# Interface replacements in a nanobody designed against an ANR family transcriptional regulator

The nanobody covered a mostly helical surface of an ANR family transcriptional regulator from Pasteurellaceae, where exposed hydrophobic side chains lay among polar and charged ones. All structures and outcomes reported here are computed predictions, plausible but untested by experiment.

Target sequence: MDEKEQKHKEVAEKAAETERNGDYEKAARYWTKASLLTAKSAEFNWCNARSQFCQRMATRPFTGASK

Starting nanobody: DVQLVESGGGLVQAGGSLRLSCAASGFTSGSPYMYWGRQAPGKGREWVSGINTRFDVTAYASSVKGRFTISRDNAKNTLYLQMNNLKPEDTALYYCVKAKNNGYPGLDSSSGYGYWGQGTQVTVSS

Structure prediction before any mutation:
Amino acid sequence: MDEKEQKHKEVAEKAAETERNGDYEKAARYWTKASLLTAKSAEFNWCNARSQFCQRMATRPFTGASK
Amino acid sequence: DVQLVESGGGLVQAGGSLRLSCAASGFTSGSPYMYWGRQAPGKGREWVSGINTRFDVTAYASSVKGRFTISRDNAKNTLYLQMNNLKPEDTALYYCVKAKNNGYPGLDSSSGYGYWGQGTQVTVSS
């Protein structure tokens, strides 16, 4: 198995776990790390989209429905 | 126009060090994703190290981890690769890549999603 893609999966799983725990600043960094570790365009775009979402959550707390 | 210009390559003995630079000019937009790749004679391109310059998050190929360090100069739009404990298998043309908006620049693919430098040659003698 490709070592880089295996590392990608591990870091993406950690990003998702961190996001579920509400630590959006760390989750954004893990999603960004995961984006560096894949050669697949879809995974690159997904990880960057999740990182951007987490950045917004870290700087603008979400309190339910969009406000 | 985006331009990427690499420098700092040369001939060095095994165990030696070099610092590569990639000066970026002519752009203010696009992805914060940059990386160093390399291509040895007669071989495919290899991703070496990447950075997201917004967070200074970095990653390395296992073949160079612990020996190479990617970094940037905050003031000069310049990406660096510090290469220590060089080995003959590190001999290659080293190039930097910056991702375009919305695109993955690819490894081995001629993706239209990156700006590419011309490269700087590193030759490590045994």

Residues are numbered sequentially along each chain, not by an antibody scheme. Initially, the binder's CDR1 met target Leu36 and Phe44, CDR2 lay against target Arg29, Thr32, Lys33, Leu36, Leu37 and Gln55, and CDR3 reached target Ala39, Ser41 and Phe44. The framework touched target Glu3 and Lys4.

Each candidate was made from, and compared with, the best design so far, called the reference. Replacements were always in the binder.

## 1. Phe55 to Leu

Phe55, in CDR2, rested against target Arg29, Thr32 and Gln55, and its backbone hydrogen-bonded to Arg29. Leu was predicted to improve binding, and this candidate became the reference.

Leu55 kept the hydrogen bond and the packing on Thr32 and Gln55, although packing on Arg29 disappeared, as did a bond from binder Thr58 to target Lys33. The smaller aliphatic side chain may have fitted this polar-edged site more easily than a ring.

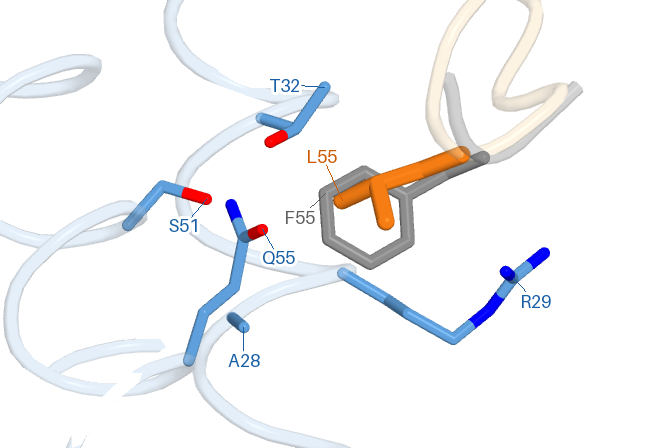
Binder Phe55 (gray, old) to Leu (orange, new), with target residues in blue, including Arg29, Thr32 and Gln55. Throughout, dashed lines are the polar contacts of just the one model drawn; the description keeps to bonds found in a majority of the models.

## 2. Tyr33 to Ile and Ile51 to Arg

Tyr33, in CDR1, lay against target Leu36 and Phe44, while Ile51, in CDR2, only grazed Leu36. The candidate ranked far lower.

Ile33 retained only Phe44, and Arg51 stayed marginal. New contacts from binder Tyr104 and Pro105 to target Ala39 and Phe44, respectively, did not compensate. Either the lost ring or a charge at a probably inward-facing position could have been responsible.

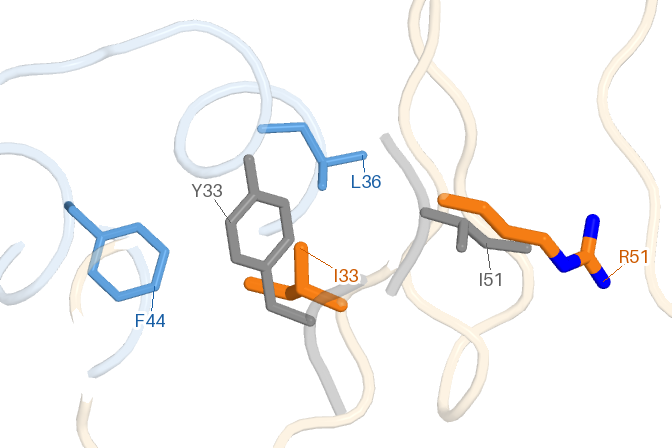
Tyr33 to Ile and Ile51 to Arg, with target Leu36 and Phe44.

## 3. Asp56 to Gly

Asp56, in CDR2, made only glancing contact with target Arg29. The replacement was predicted to be neutral and was not carried forward.

Gly56 was equally peripheral, suggesting that the carboxylate contributed little directly, despite the nearby positive charge.

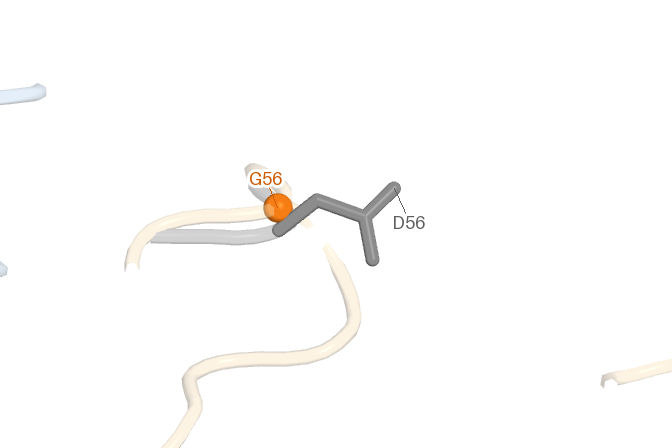
Asp56 to Gly, with no target residue near enough to be drawn.

## 4. Tyr33 to Ile

The Tyr33 ring, which bridged target Leu36 and Phe44, was now replaced alone. Ile was predicted to impair binding.

It still reached both residues, and binder Tyr104 gained contact with target Thr38. Hydrophobicity alone therefore seemed insufficient; a broad, flat ring probably covered this patch better.

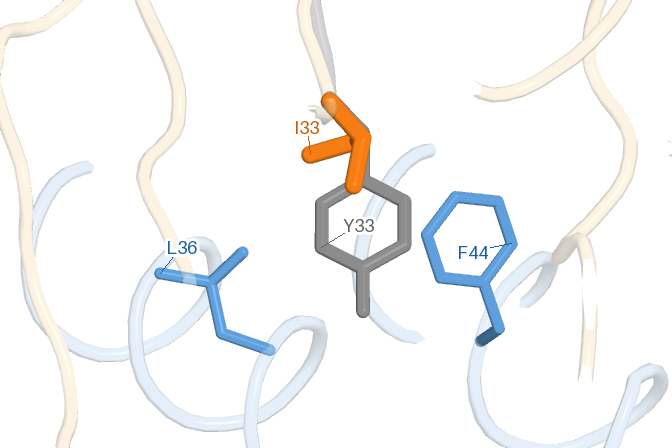
Tyr33 to Ile, beside target Leu36 and Phe44.

## 5. Leu55 to Val

Leu55 packed against target Thr32 and Gln55 and bonded to Arg29 through its backbone. Shortening it was predicted to be strongly deleterious.

The nanobody adopted a different pose, with Val55 against target Ala39. Val is shorter and branches next to the backbone, so it may have been unable to fill the original site.

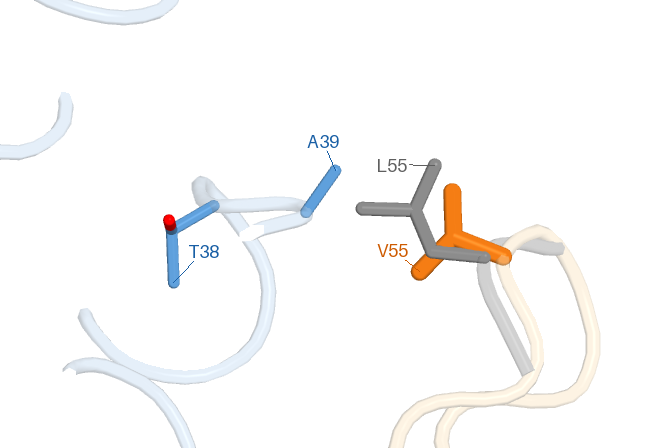
Leu55 to Val, with the old binder laid onto the new pose near target Thr38 and Ala39.

## 6. Gly50 to Leu and Leu55 to Gln

Gly50, in CDR2, brushed target Leu36, and Leu55 contacted target Arg29, Thr32 and Gln55. Together, the replacements were predicted to impair binding severely.

No reliable pose emerged. Leu50 may have crowded the interface, or Gln55 may have been too polar for its site; the effects could not be separated.

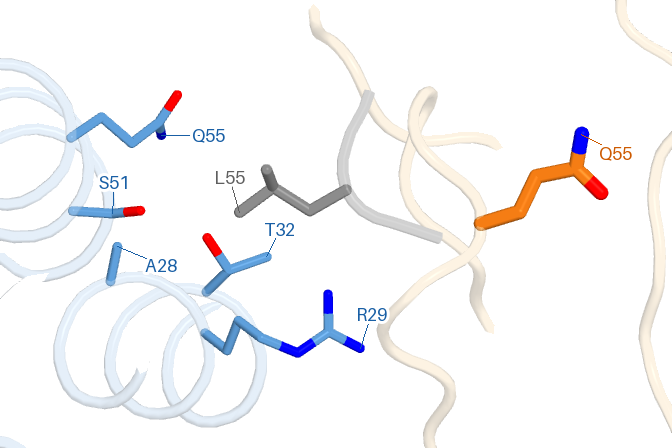
Leu55 to Gln, laid onto the earlier pose beside target Arg29, Thr32 and Gln55.

## 7. Val57 to Ser

In the reference, Val57 of CDR2 sat against target Arg29, Thr32 and Lys33. The Ser candidate ranked much lower.

It could not be placed confidently on the target. Arg and Lys have nonpolar stems beneath their charged tips, and Val probably covered these in a way that a small hydroxyl side chain could not.

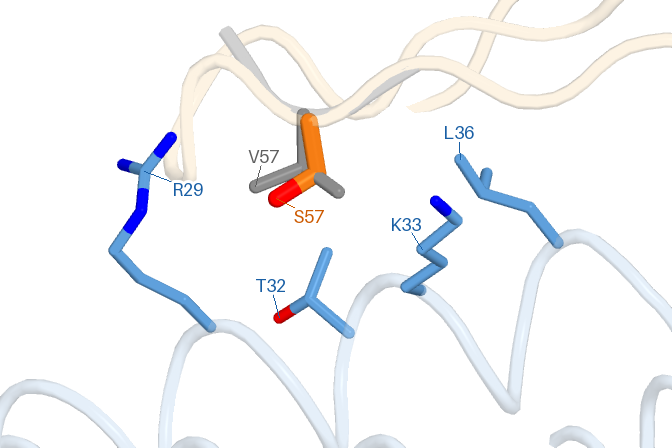
Val57 to Ser, laid onto the earlier pose near target Arg29, Thr32, Lys33 and Leu36.

## 8. Val57 to Gln and Tyr104 to Met

Val57 touched target Arg29, Thr32 and Lys33, while Tyr104, in CDR3, covered target Ala39, Ser41 and Phe44. This pair was predicted to be highly deleterious.

The binding pose was uncertain. A second polar residue at position 57 fitted a preference for nonpolar packing there, but losing the Tyr104 ring could also explain the result.

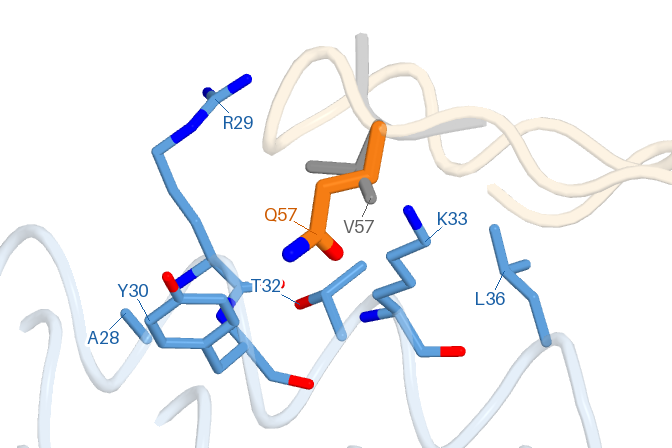
Val57 to Gln, laid onto the earlier pose beside target Arg29, Thr32 and Lys33.

## 9. Gly103 to Arg and Gly114 to Ser

Both glycines were in CDR3: Gly103 skimmed target Phe44, and Gly114 had no persistent target contact. The candidate ranked higher and became the reference, carrying both replacements forward alongside Leu55.

Arg103 only brushed target Phe44 and Asn45, and Ser114 made no lasting contact. Binder Tyr33, however, gained packing on target Thr32 and Ser35 and a hydrogen bond to Asn48. Removing flexible glycines may have steadied CDR3 and reseated the binder, though neither replacement could be credited individually.

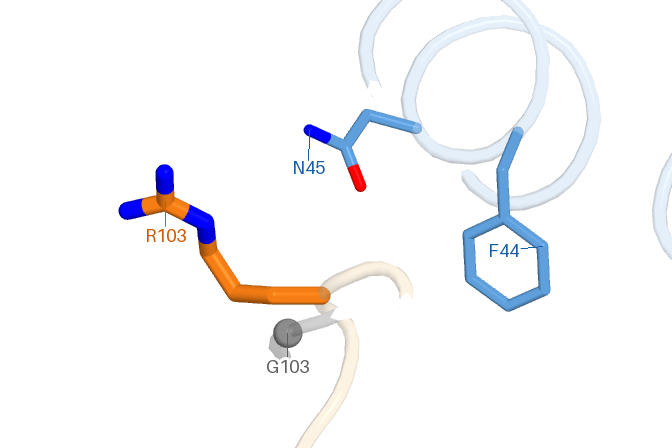
Gly103 to Arg, with target Phe44 and Asn45.

## 10. Tyr33 to His and Gly50 to Leu

Tyr33 now contacted target Thr32, Ser35, Leu36, Phe44 and Asn48, whereas Gly50 scarcely met Leu36. Predicted binding was greatly impaired.

As with the earlier Leu50 candidate, no dependable pose was found, consistent with limited room at that position. The smaller, more polar His ring may also have covered the hydrophobic patch poorly.

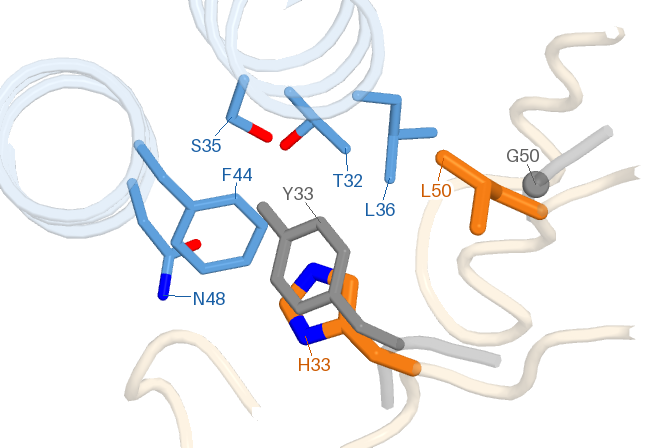
Tyr33 to His and Gly50 to Leu, with target Thr32, Ser35, Leu36, Phe44 and Asn48.

## 11. Tyr33 to Lys and Tyr104 to Met

Both tyrosines packed against target Phe44. Tyr33 also hydrogen-bonded to target Asn48, and the Tyr104 backbone to target Asn45. The candidate ranked far below the reference.

Its pose was unresolved. Flexible chains had replaced both rings around Phe44, and Lys would probably have brought a charge onto the nonpolar surface.

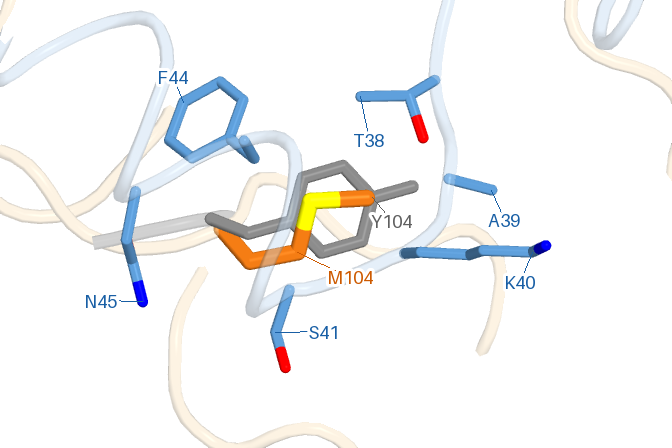
Tyr104 to Met, near target Ala39, Ser41, Phe44 and Asn45.

## 12. Asn52 to Leu and Tyr104 to Ala

Asn52, in CDR2, leaned on target Thr32, and Tyr104 contacted target Ala39, Ser41, Phe44 and Asn45. The combination was predicted to be strongly deleterious.

Leu52 kept Thr32, but Ala104 retained only Ala39 and Phe44. Binder Tyr33 lost target Thr32 and Ser35, and binder Tyr35 lost target Leu36. Removing the ring plausibly loosened the wider interface, although Leu52 may have contributed.

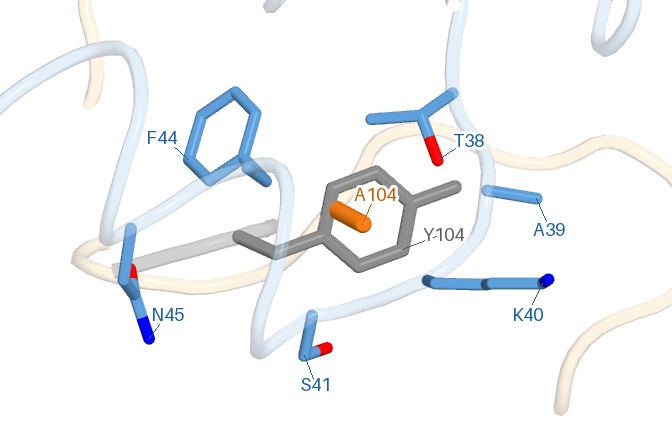
Tyr104 to Ala, near target Ala39, Ser41, Phe44 and Asn45.

## 13. Tyr35 to Glu and Tyr104 to Asn

Tyr35, in CDR1, rested on target Leu36, while Tyr104 spanned target Ala39, Ser41, Phe44 and Asn45. This candidate ranked lower.

Glu35 made no steady contact, and Asn104 offered only a hydrogen bond to Ser41. Binder Tyr33 and Leu55 also lost some packing. The new bond apparently did not repay the loss of aromatic cover over Leu36 and Phe44.

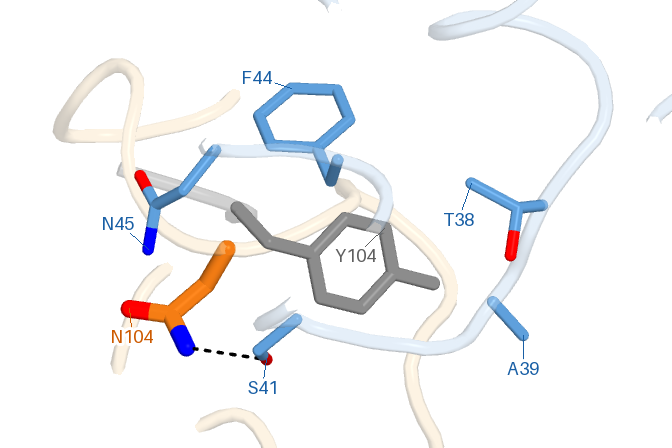
Tyr104 to Asn, with target Ala39, Ser41, Phe44 and Asn45.

## 14. Arg103 to Ile

Arg103 lay at the interface edge, lightly touching target Phe44 and Asn45. Its replacement was predicted to impair binding.

Ile103 made the same faint contacts, while binder Leu55 lost its packing on target Ala28. Local contacts did not explain the result; an exposed polar residue may suit this loop better than a branched hydrophobic one.

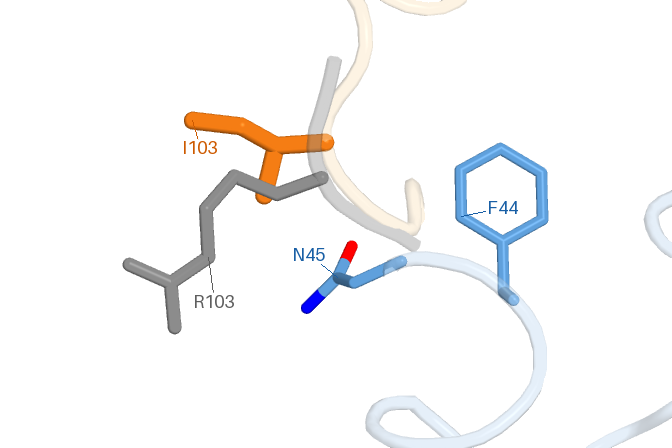
Arg103 to Ile, beside target Phe44 and Asn45.

## 15. Ile51 to Thr and Asn102 to Gln

Ile51 grazed target Leu36. Asn102, in CDR3, hydrogen-bonded to target Gln52 and, through its backbone, to target Asn48. The pair ranked much lower.

Gln102 lost both bonds, Thr51 brushed target Phe44 instead, and binder Leu55 lost its bond to target Arg29. The longer amide may have misaligned the hydrogen bonding, or Thr51 may have unsettled CDR2.

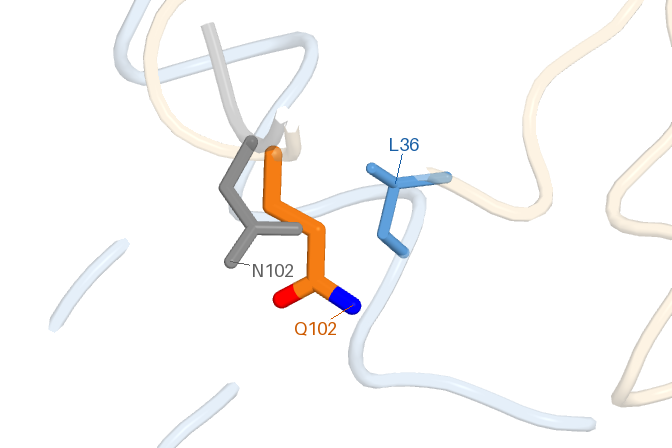
Asn102 to Gln, with the old binder laid onto the new pose and target Leu36 drawn.

## 16. Tyr33 to Phe and Asn52 to Ser

Tyr33 packed broadly around target Leu36 and Phe44 and hydrogen-bonded to Asn48; Asn52 touched target Thr32. These conservative replacements were predicted to be deleterious.

Phe33 kept Leu36, Phe44 and Asn48 but lost the hydrogen bond, and Ser52 barely reached the target. Binder Leu55 exchanged target Thr32 for Arg29, and binder Asn102 and Tyr104 lost their backbone bonds. The Tyr hydroxyl may have helped align the interface, although Ser52 could share responsibility.

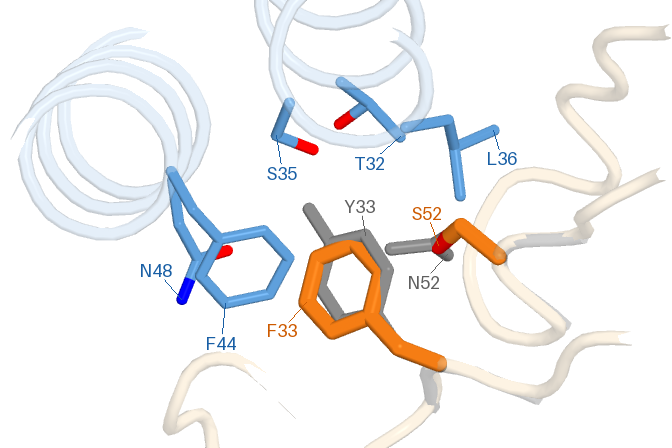
Tyr33 to Phe and Asn52 to Ser, with target Thr32, Leu36, Phe44 and Asn48.

## 17. Tyr33 to Phe and Gly50 to Arg

Tyr33 linked the target's hydrophobic patch to Asn48, and Gly50 made slight contact with target Leu36. The candidate was predicted to impair binding substantially.

The pose shifted. Arg50 hydrogen-bonded to target Thr32, but Phe33 retained only Leu36 and Phe44, and binder Tyr35, Trp47 and Leu55 lost packing. Since the other Phe33 candidate suffered less, bulk at position 50 probably added to the penalty.

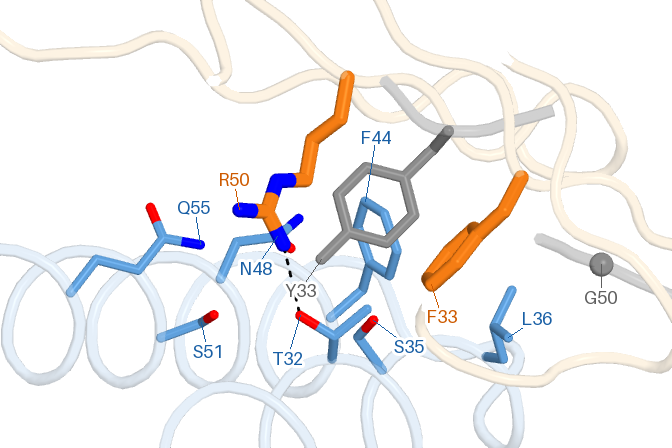
Tyr33 to Phe and Gly50 to Arg, with target Thr32, Leu36, Phe44 and Asn48.

## 18. Asp56 to Ser

Asp56 remained at the margin, just reaching target Arg29. With Ser, the design ranked far lower.

The pose changed, and Ser56 had no stable target contact. Contacts did not explain this, given that Gly had been neutral in an earlier reference. Possibly the turn needed a backbone geometry that Asp and Gly adopt more readily than Ser.

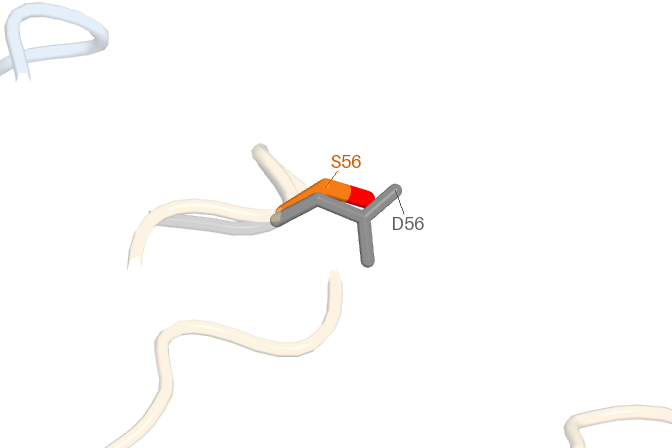
Asp56 to Ser, with the old binder laid onto the new pose and no target residue close enough to be drawn.

## 19. Tyr33 to Ser and Leu55 to Ile

Tyr33 contacted target Thr32, Ser35, Leu36, Phe44 and Asn48; Leu55 contacted target Ala28, Arg29, Thr32 and Gln55. A large impairment of binding was predicted.

Ser33 merely grazed Phe44. Ile55 kept its backbone bond and packed on Arg29 and Thr32, but missed Ala28 and Gln55. The backbone bonds from binder Asn102 and Tyr104 also disappeared. Losing the ring was a likely cause, perhaps compounded by Ile branching next to the backbone, as Val does.

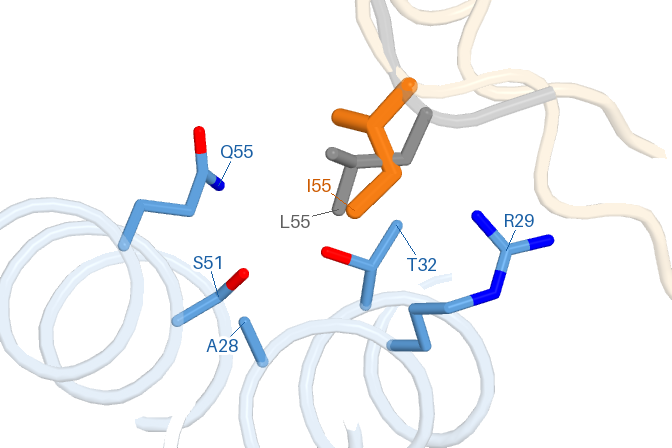
Leu55 to Ile, with target Ala28, Arg29, Thr32 and Gln55.

## Best design and target preferences

Candidate 9 was the best overall, combining Phe55 to Leu, Gly103 to Arg and Gly114 to Ser. It ranked far higher than the starting nanobody and had a confidently predicted interface.

Final nanobody: DVQLVESGGGLVQAGGSLRLSCAASGFTSGSPYMYWGRQAPGKGREWVSGINTRLDVTAYASSVKGRFTISRDNAKNTLYLQMNNLKPEDTALYYCVKAKNNRYPGLDSSSGYSYWGQGTQVTVSS

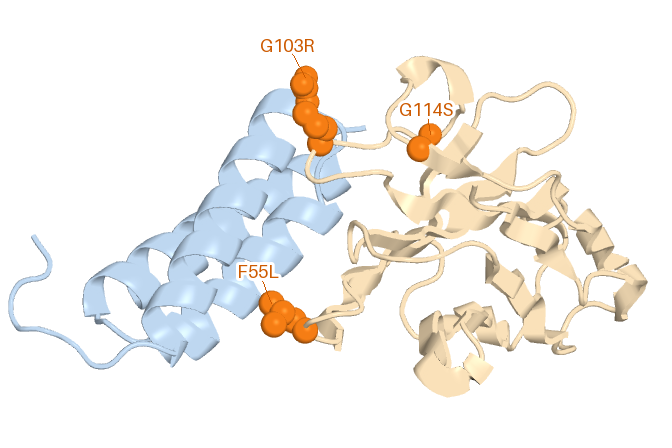
The final complex, with the target in pale blue, the binder in pale orange and side chains differing from the start as orange spheres.

The predictions favored aromatic cover of target Leu36 and Phe44, supplied by binder Tyr33, Tyr35 and Tyr104 and supported by Ala59 and Pro105. Around this patch, they favored hydrogen bonds from binder Tyr33, Asn102 and Tyr104 to the target's Asn45, Asn48 and Gln52. Near target Arg29, Thr32 and Lys33, they preferred nonpolar side chains of the right shape, namely Leu55 and Val57, with binder Asn52 alongside. Evidence for binder positions 35, 50, 51, 52, 102 and 104 came only from paired replacements and was less certain.

The predictions disfavored removing the tyrosine rings, adding bulk at binder position 50, shortening Leu55 and making position 51 or 57 polar. Even at the binder's margins, they favored Arg over Ile at 103 and Asp over Ser at 56, so sparse contact did not mean a position could be changed freely.